A helix lying beside an exposed β-strand poses a mixed chemical problem. The strand offers backbone groups that need precisely aligned hydrogen bonds, while the helix offers nonpolar side chains interspersed with charged ones, and a binder has to accommodate both at once. The target here was a bacterial acylphosphatase with such a site, and the binder was a nanobody, numbered sequentially along its chain. All structures and effects on binding described below came from computation, and none was tested by experiment.

Target sequence: MEKKGAIIKIYGKVQGVGFRYYTQQKAHELSIDGFVQNRPDGSVYVEAEGSEENLDAFILWCHDGPGWARVTNITVQRTPAFGYDEFTIK

Starting nanobody: EVQLVESGGGTVQPGGSLRLSCEVSGTSFIILRSGWDRQAPGKQRELVATIASNGIINYADSVKGRFAISRDKDKNTVYLEMNNLKPEDTAVYYCDVFVANADTFDGRTSWGQGTQVTVSS

Folding the sequences together gives this model.
């Protein structure tokens, strides 16, 4: 099984809405490793890796986010696996 | 990328009805959320109604009970039925969608050029 990676940049009303907490929960559900963090410009930044199928499901979840989030723009850059062993909040 | 075409706007008297339509076309897209916003002269753009990807619908308080949003996934079309229209409903109505590129998963909100609804009293 080959792991794939992605860099995900999430814009909109996405900070202060529990995004990082629920992203970590979703990552655990889908066996995704990496991290999520808030950026000074108001965006959420994610590095994620896992199986291709689970990574795609995780990325699509990021399009909706948790219930109070309003995602208006999201960019995805596919990468090789990073080498993470857990999913953390930074 | 996608294109949105709105139709169904026009002028009606108070108490009248209109049905707005928004057809989304393009290649390699997935519609995740859709909705309608409006902007009256001199006012900020406001959210009117939304449909989430799972079908959950929300309305602005000012239109509850009078407006109904719906969608036809087979036609990639979003509708807004507007009943019991009031002069305060006069605005340019914009269809909006949040779409993902089916190949890259990049996502963005797109909206149409708008359709005028005028309720003359």
């Amino acid at each position: 099984m080959e792991k794939k990676g992605a860099i995900i940049k999430i814009y909109g009303k996405v900070q202060g809405v529990g995004f990082r907490y629920y992203t970590q929960q979703k990552a655990h559900e889908l066996s995704i490793d990496g991290f999520v963090q808030n950026r000074p410009d108001g965006s959420v930044y994610v590095e994620a890796e896992g199986s291709e199928e689970n990574l795609d499901a995780f990325i699509l979840w990021c399009h909706d986010g948790p219930g109070w989030a309003r995602v208006t723009n999201i960019t995805v850059q596919r990468t090789p696996a990073f080498g993470y062993d857990e999913f953390t909040i930074k | 990328e996608v294109q949105l075409v709105e139709s169904g706007g026009g002028t009606v008297q108070p108490g009248g009805s209109l049905r707005l339509s928004c057809e989304v076309s393009g290649t390699s897209f997935i519609i995740l959320r859709s909705g309608w916003d409006r902007q009256a002269p001199g006012k900020q753009r406001e959210l009117v109604a939304t449909i989430a990807s799972n079908g959950i619908i929300n309305y602005a308080d000012s239109v509850k009970g009078r407006f109904a949003i719906s969608r036809d996934k087979d036609k990639n079309t979003v509708y807004l039925e507007m009943n019991n229209l009031k002069p305060e409903d006069t605005a340019v109505y914009y269809c909006d969608v949040f779409v993902a590129n089916a190949d890259t998963f990049d996502g963005r909100t797109s909206w149409g050029q708008g359709t005028q609804v005028t309720v003359s009293s």

In the starting model, the nanobody's CDR3 loop ran along the target strand, with Asp106, Gly107 and Thr109 hydrogen-bonding to the backbone of target Val76, Ile74 and Thr72, respectively. Phe105 of the same loop rested on Asp56, Ile59 and Leu60 of the target helix. CDR1 and CDR2 met the end of that helix at His63 and Asp64.

The first candidate changed Ser53 to Tyr in CDR2, where the serine hydroxyl had formed a hydrogen bond with target Asp64. Predicted affinity fell sharply, and the model could no longer place the nanobody reliably. Tyrosine also has a hydroxyl, but holds it at the far end of a rigid ring, probably beyond the spot where serine met the carboxylate.

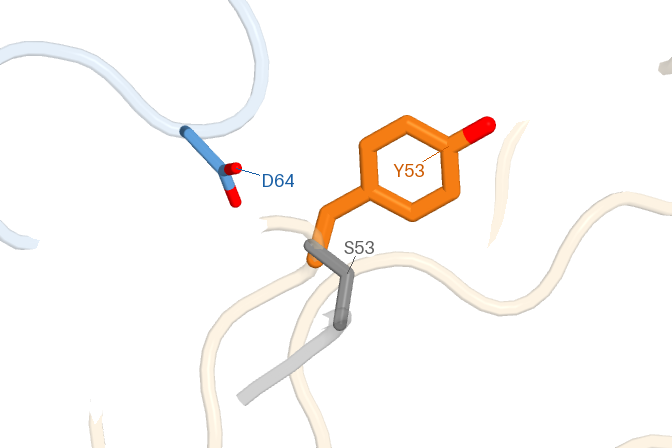
Ser53 to Tyr beside target Asp64, with the old side chain in gray, the new one in orange and the target in blue. The close-ups each come from a single predicted structure, whose polar contacts are dashed; only those that persist from model to model count as bonds in the text.

Changing Ser53 to Arg replaced the same hydrogen bond donor with a long cation. This candidate came out behind the starting design in the prediction. Arg53 did form a salt bridge with target Asp64, but the nanobody's Arg33 lost its own bridge to that residue and its bond to the His63 backbone, and now lay near the like charge of target Arg70. Together with the tyrosine result, this suggested that small size mattered more at position 53 than complementary charge.

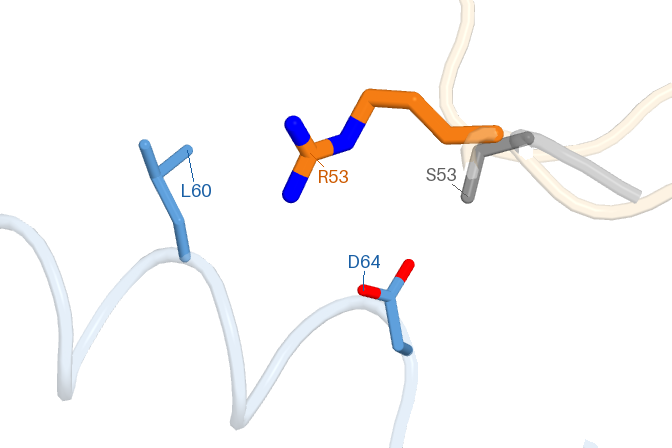
Ser53 to Arg, shown with target Leu60 and Asp64.

Thr104 in CDR3 only grazed target Val76. With Thr104 changed to Tyr, the nanobody was a much poorer predicted binder and had no dependable modeled position. So slight a contact did not explain the loss, though the threonine may have helped shape the loop that carries Phe105.

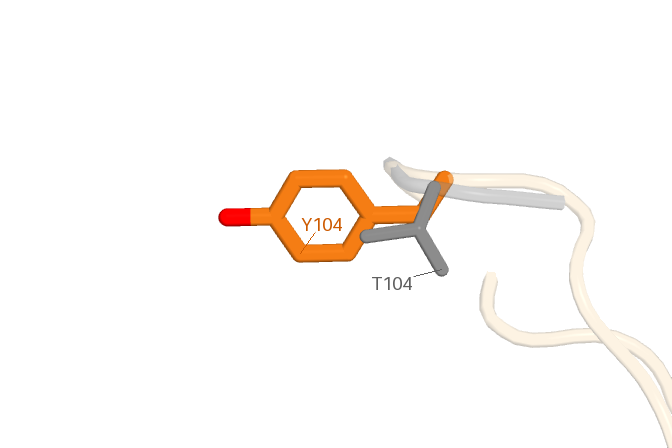
Thr104 to Tyr, with no target residue close enough to be drawn.

The next candidate changed Arg33 to Gly in CDR1. The arginine had bonded to the backbone of target His63 and Val71 and paired with Asp64. Predicted affinity decreased steeply, again without a trustworthy arrangement of the two proteins. Glycine removed a side chain that spanned helix and strand, and it also made the backbone more flexible; either effect could have contributed.

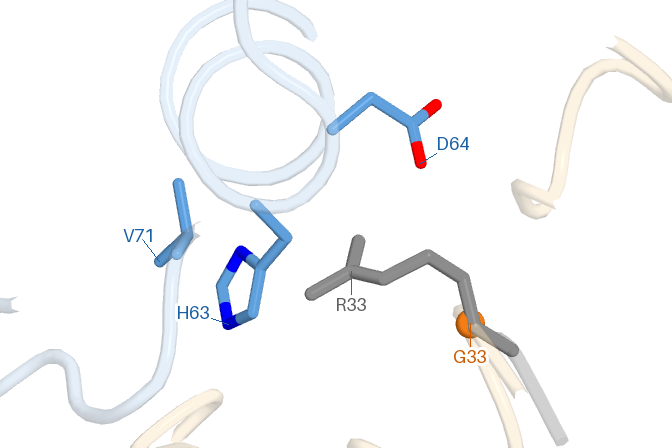
Arg33 to Gly, shown with target His63, Asp64 and Val71.

Its neighbor Leu32 lay against target His63. When Leu32 was changed to Phe, predicted affinity rose greatly, and this became the best design so far. The ring touched both Leu60 and His63 on the target helix, while the nanobody's Phe98 extended its contacts to target Asn73 and Ile74. A broad, flat side chain probably covered the helix more fully. Arg33 gave up its bonds to His63 and Asp64 here too, so a favorable prediction did not require them.

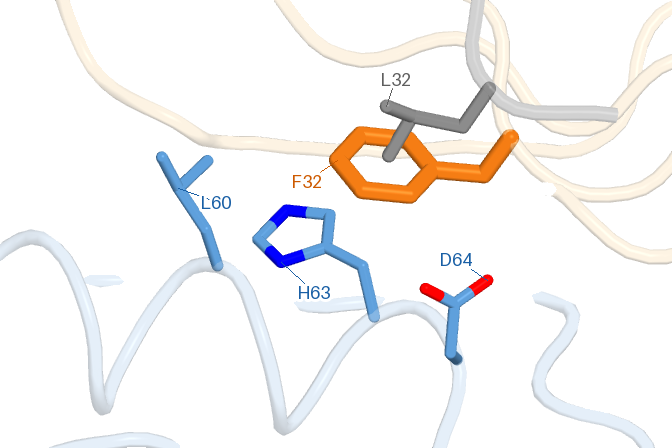
Leu32 to Phe, shown with target Leu60, His63 and Asp64.

With Phe32 carried forward, Phe98 was changed to Leu. This CDR3 ring had lain across target His63 and the strand from Val71 to Ile74. Predicted affinity was essentially unchanged, and the phenylalanine stayed. Leucine retained His63, Val71 and Thr72 while losing Asn73 and Ile74, which implied that nonpolar cover of the first three was sufficient.

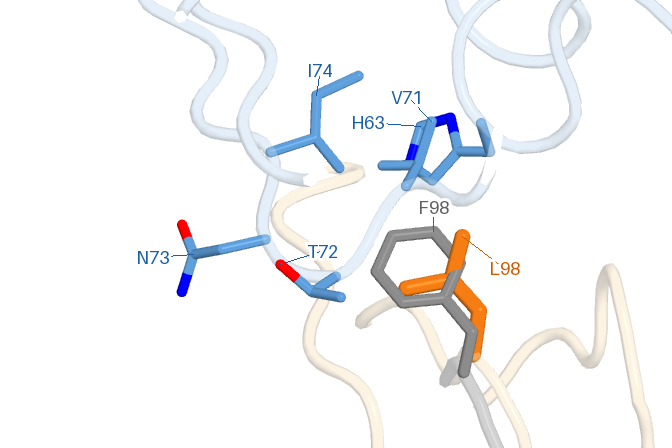
Phe98 to Leu, shown with target His63 and Val71 through Ile74.

Asp106 in CDR3, which bonded to the backbone of target Val76, was changed to Asn. The candidate came out level with the best design so far and was not adopted. Asparagine made the same hydrogen bond, as expected if the contact needed a polar group of the right size but no formal charge.

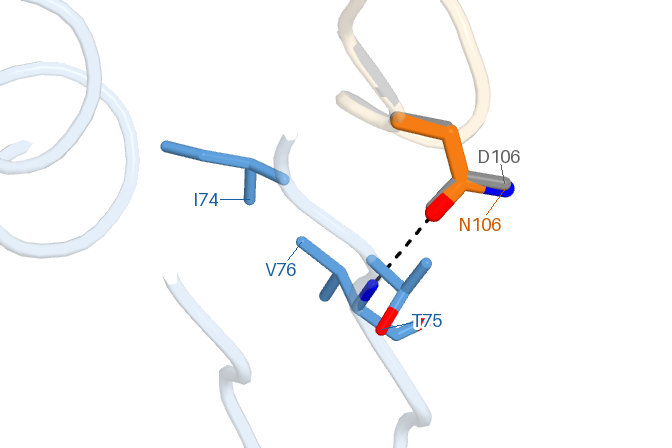
Asp106 to Asn, shown with target Ile74, Thr75 and Val76.

In CDR2, Asn54 had no persistent contact with the target. Changing Asn54 to Ser left the prediction about where it was. Serine also failed to engage the target, so one small polar residue apparently served as well as the other, and asparagine remained.

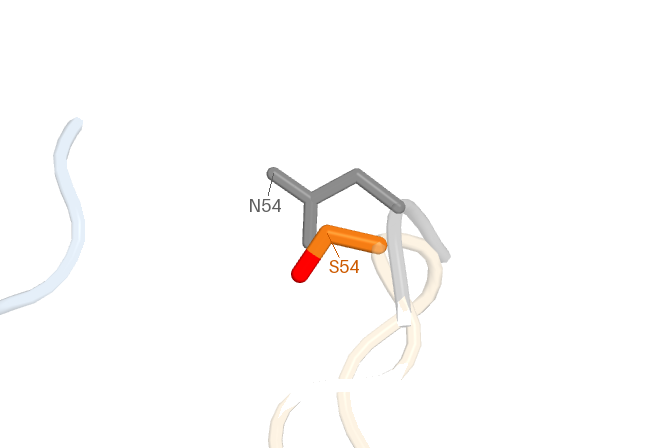
Asn54 to Ser, with no target residue within drawing distance.

Another candidate changed Arg108 to Lys, at a CDR3 position that only brushed target Thr72 and Asn73. It was neither a better nor a poorer predicted binder, and was set aside. Lysine preserved the charge and the same glancing contacts, suggesting that arginine's guanidinium group had no special role there.

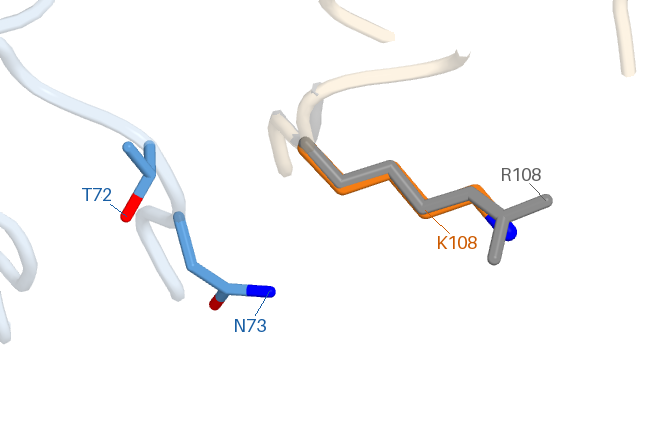
Arg108 to Lys, shown with target Thr72 and Asn73.

Ala100, also in CDR3, sat just within reach of target His63. On changing Ala100 to Leu, the candidate came out far behind in the prediction. Leucine packed against His63, nanobody Phe32 reached target Asp64, and Arg33 recovered its bonds to His63 and Asp64, but Phe98 lost touch with Asn73 and Ile74. That loss had been tolerated with Leu98, so it was unlikely to be the whole cause. More plausibly, the added bulk crowded the side chains already gathered around the histidine.

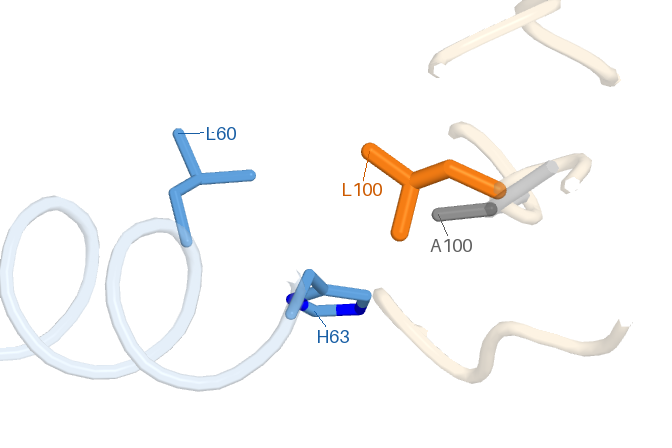
Ala100 to Leu, shown with target Leu60 and His63.

Ala52 in CDR2 made no lasting contact with the target. When Ala52 was changed to Lys, predicted affinity increased, and the candidate carrying Phe32 and Lys52 became the best design so far. The lysine hydrogen-bonded to the backbone of target Asp64, Pro66 and Ala69, where the helix gives way to a loop. Nanobody Asn54 now packed on Asp64 and made a backbone hydrogen bond with it, and Ala100 settled against His63. Carbonyl oxygens left exposed at the end of a helix are good partners for an ammonium group, and lysine's long, flexible chain probably allowed it to reach several together.

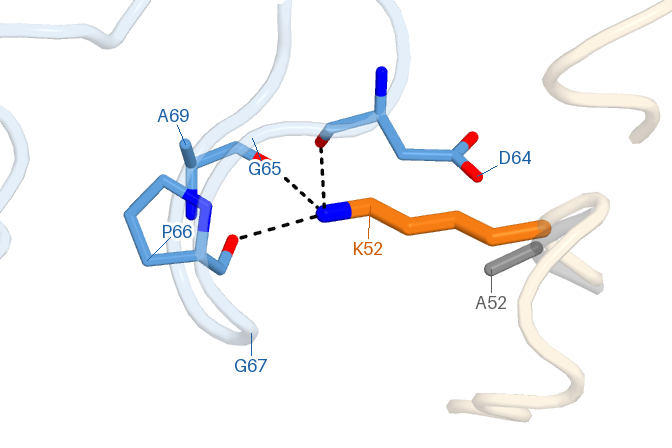
Ala52 to Lys, shown with target Asp64, Gly65, Pro66, Gly67 and Ala69.

In this new setting, Ala100 was changed to Phe, replacing a methyl group that now rested on target His63. Predicted affinity fell by a wide margin. The ring touched Leu60 as well as His63, and Phe32 and Arg33 gained the same contacts as they had with Leu100. However, Arg33 moved away from target Arg70, and Lys52 lost its bond to the Asp64 backbone. Both larger residues thus seemed to rearrange their neighbors, as though there were room for little more than alanine.

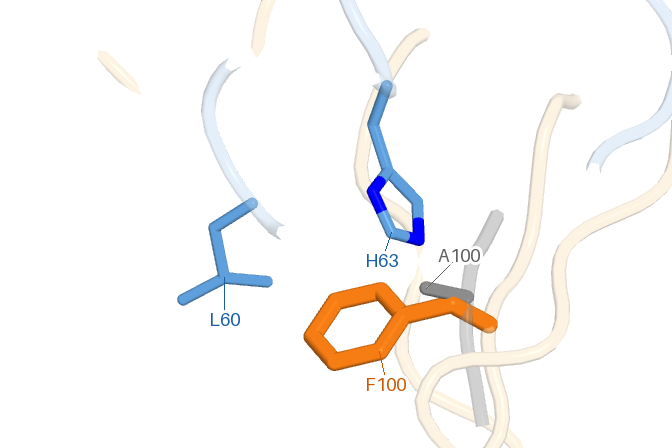
Ala100 to Phe, shown with target Leu60 and His63.

The change of Asp106 to Asn was then repeated with Lys52 present, the aspartate still bonding to the backbone of target Val76. Predicted affinity held steady, and aspartate was kept. The hydrogen bond survived once more, supporting the view that charge mattered little at this position.

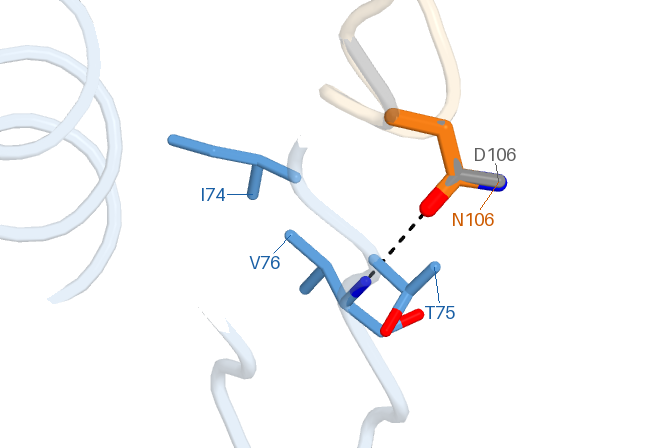
Asp106 to Asn in the Lys52 design, shown with target Ile74, Thr75 and Val76.

Changing Phe98 to Arg put a charged side chain where the ring had covered target His63 and Val71 through Ile74. The result was a far poorer predicted binder. Arginine packed on His63, Val71 and Thr72, and bonded to the His63 side chain and the backbone of His63 and Val71. Meanwhile, nanobody Arg33 lost its bond to Val71, and Asn54 lost its hold on Asp64. The new bonds probably could not repay the cost of removing water from a charge and displacing a neighbor's interaction.

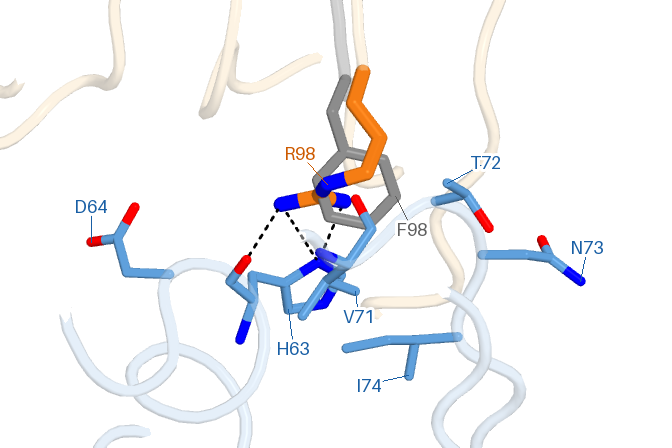
Phe98 to Arg, shown with target His63, Asp64 and Val71 through Ile74.

Phe98 to Leu was also tried again, removing the same ring contacts with helix and strand. The candidate was roughly even with the best design so far in the prediction, so Phe98 remained. Leucine again covered target His63, Val71 and Thr72, and nanobody Ser53 added a backbone hydrogen bond with Asp64. Since arginine had packed on those same three residues, nonpolar character appeared to be the deciding feature.

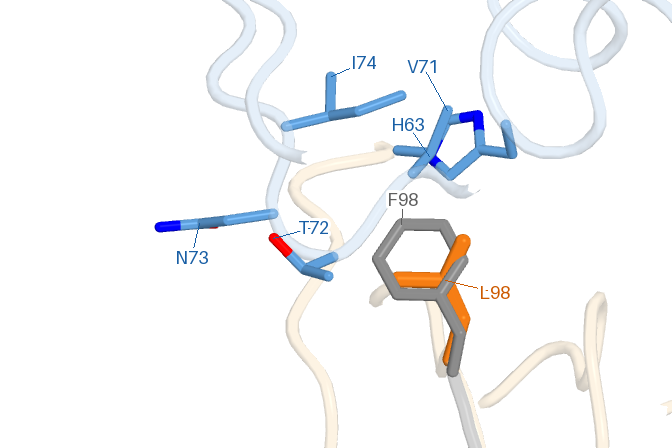
Phe98 to Leu in the Lys52 design, shown with target His63 and Val71 through Ile74.

Changing Phe32 to Leu restored the original CDR1 residue in place of the ring spanning target Leu60 and His63. Predicted affinity decreased greatly. Leucine reached only His63, Arg33 stopped packing on target Arg70, and Asn54 parted from Asp64. A new salt bridge between nanobody Asp37 and Arg70 did not compensate. The ring's contribution evidently persisted with Lys52 in place.

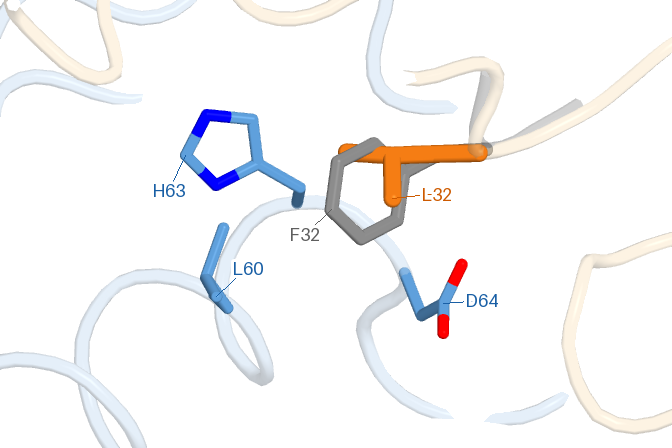
Phe32 to Leu, shown with target Leu60, His63 and Asp64.

Phe32 was also changed to Pro, exchanging the aromatic ring on target Leu60 and His63 for a compact, saturated one. This candidate came out a long way behind in the prediction. Proline touched His63 alone, Arg33 no longer packed on Arg70, and Ala100 left His63. New polar links joined nanobody Asp37, Ser53 and Asn58 to target Arg70, Asp64 and Gly67, respectively. Proline may have distorted the loop, but like leucine it failed to reach Leu60, the simplest explanation for both results.

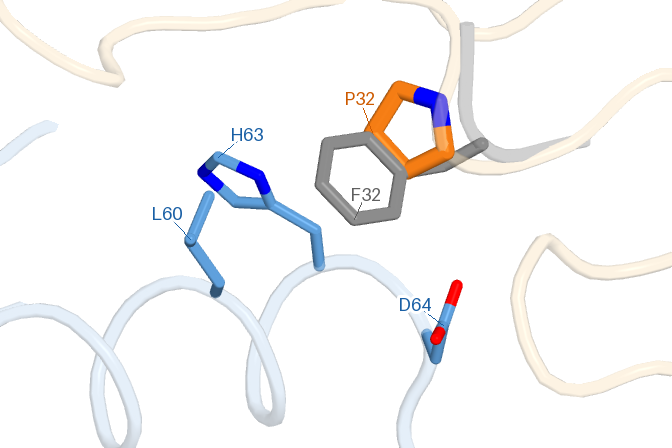
Phe32 to Pro, shown with target Leu60, His63 and Asp64.

The best design overall carried two changes, Leu32 to Phe and Ala52 to Lys. It was a much better predicted binder than the starting nanobody, and its interface was modeled with confidence.

Final nanobody: EVQLVESGGGTVQPGGSLRLSCEVSGTSFIIFRSGWDRQAPGKQRELVATIKSNGIINYADSVKGRFAISRDKDKNTVYLEMNNLKPEDTAVYYCDVFVANADTFDGRTSWGQGTQVTVSS

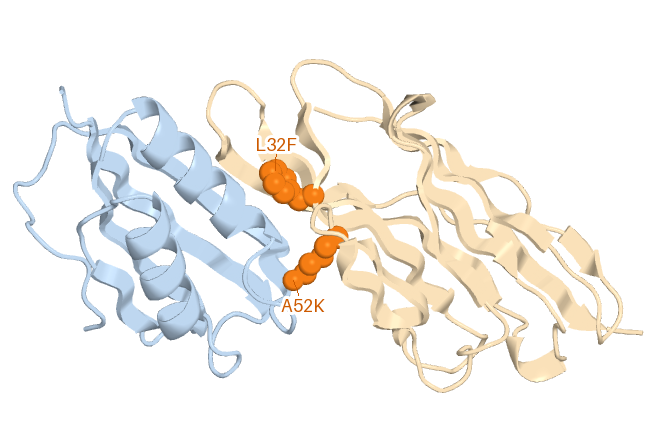
The final complex, with the target in pale blue, the nanobody in pale orange and the side chains of Phe32 and Lys52 as orange spheres.

Against this target, the predictions favored nonpolar cover around the helix and hydrogen bonds to the exposed backbone beside it. Binder position 32 did best with an aromatic ring spanning target Leu60 and His63, while position 98 accepted either phenylalanine or leucine over His63, Val71 and Thr72. Lysine at 52 supplied the carbonyls at the helix end, with a small serine at 53 meeting Asp64. Arg33 was worth retaining, bonded to the Val71 backbone despite the nearby charge of target Arg70, which paired with nanobody Asp96. Position 106 took aspartate or asparagine, and positions 54 and 108 tolerated conservative changes. Phe105 on the helix and Gly107 and Thr109 along the strand remained part of the interface but were never varied.

The predictions disfavored bulk at binder positions 53 and 100, tyrosine at 104, arginine at 98, glycine at 33, and leucine or proline at 32. Several of those changes made new contacts and still lowered predicted affinity, so an added contact seemed useful only when the side chain making it suited the space and the chemistry around it.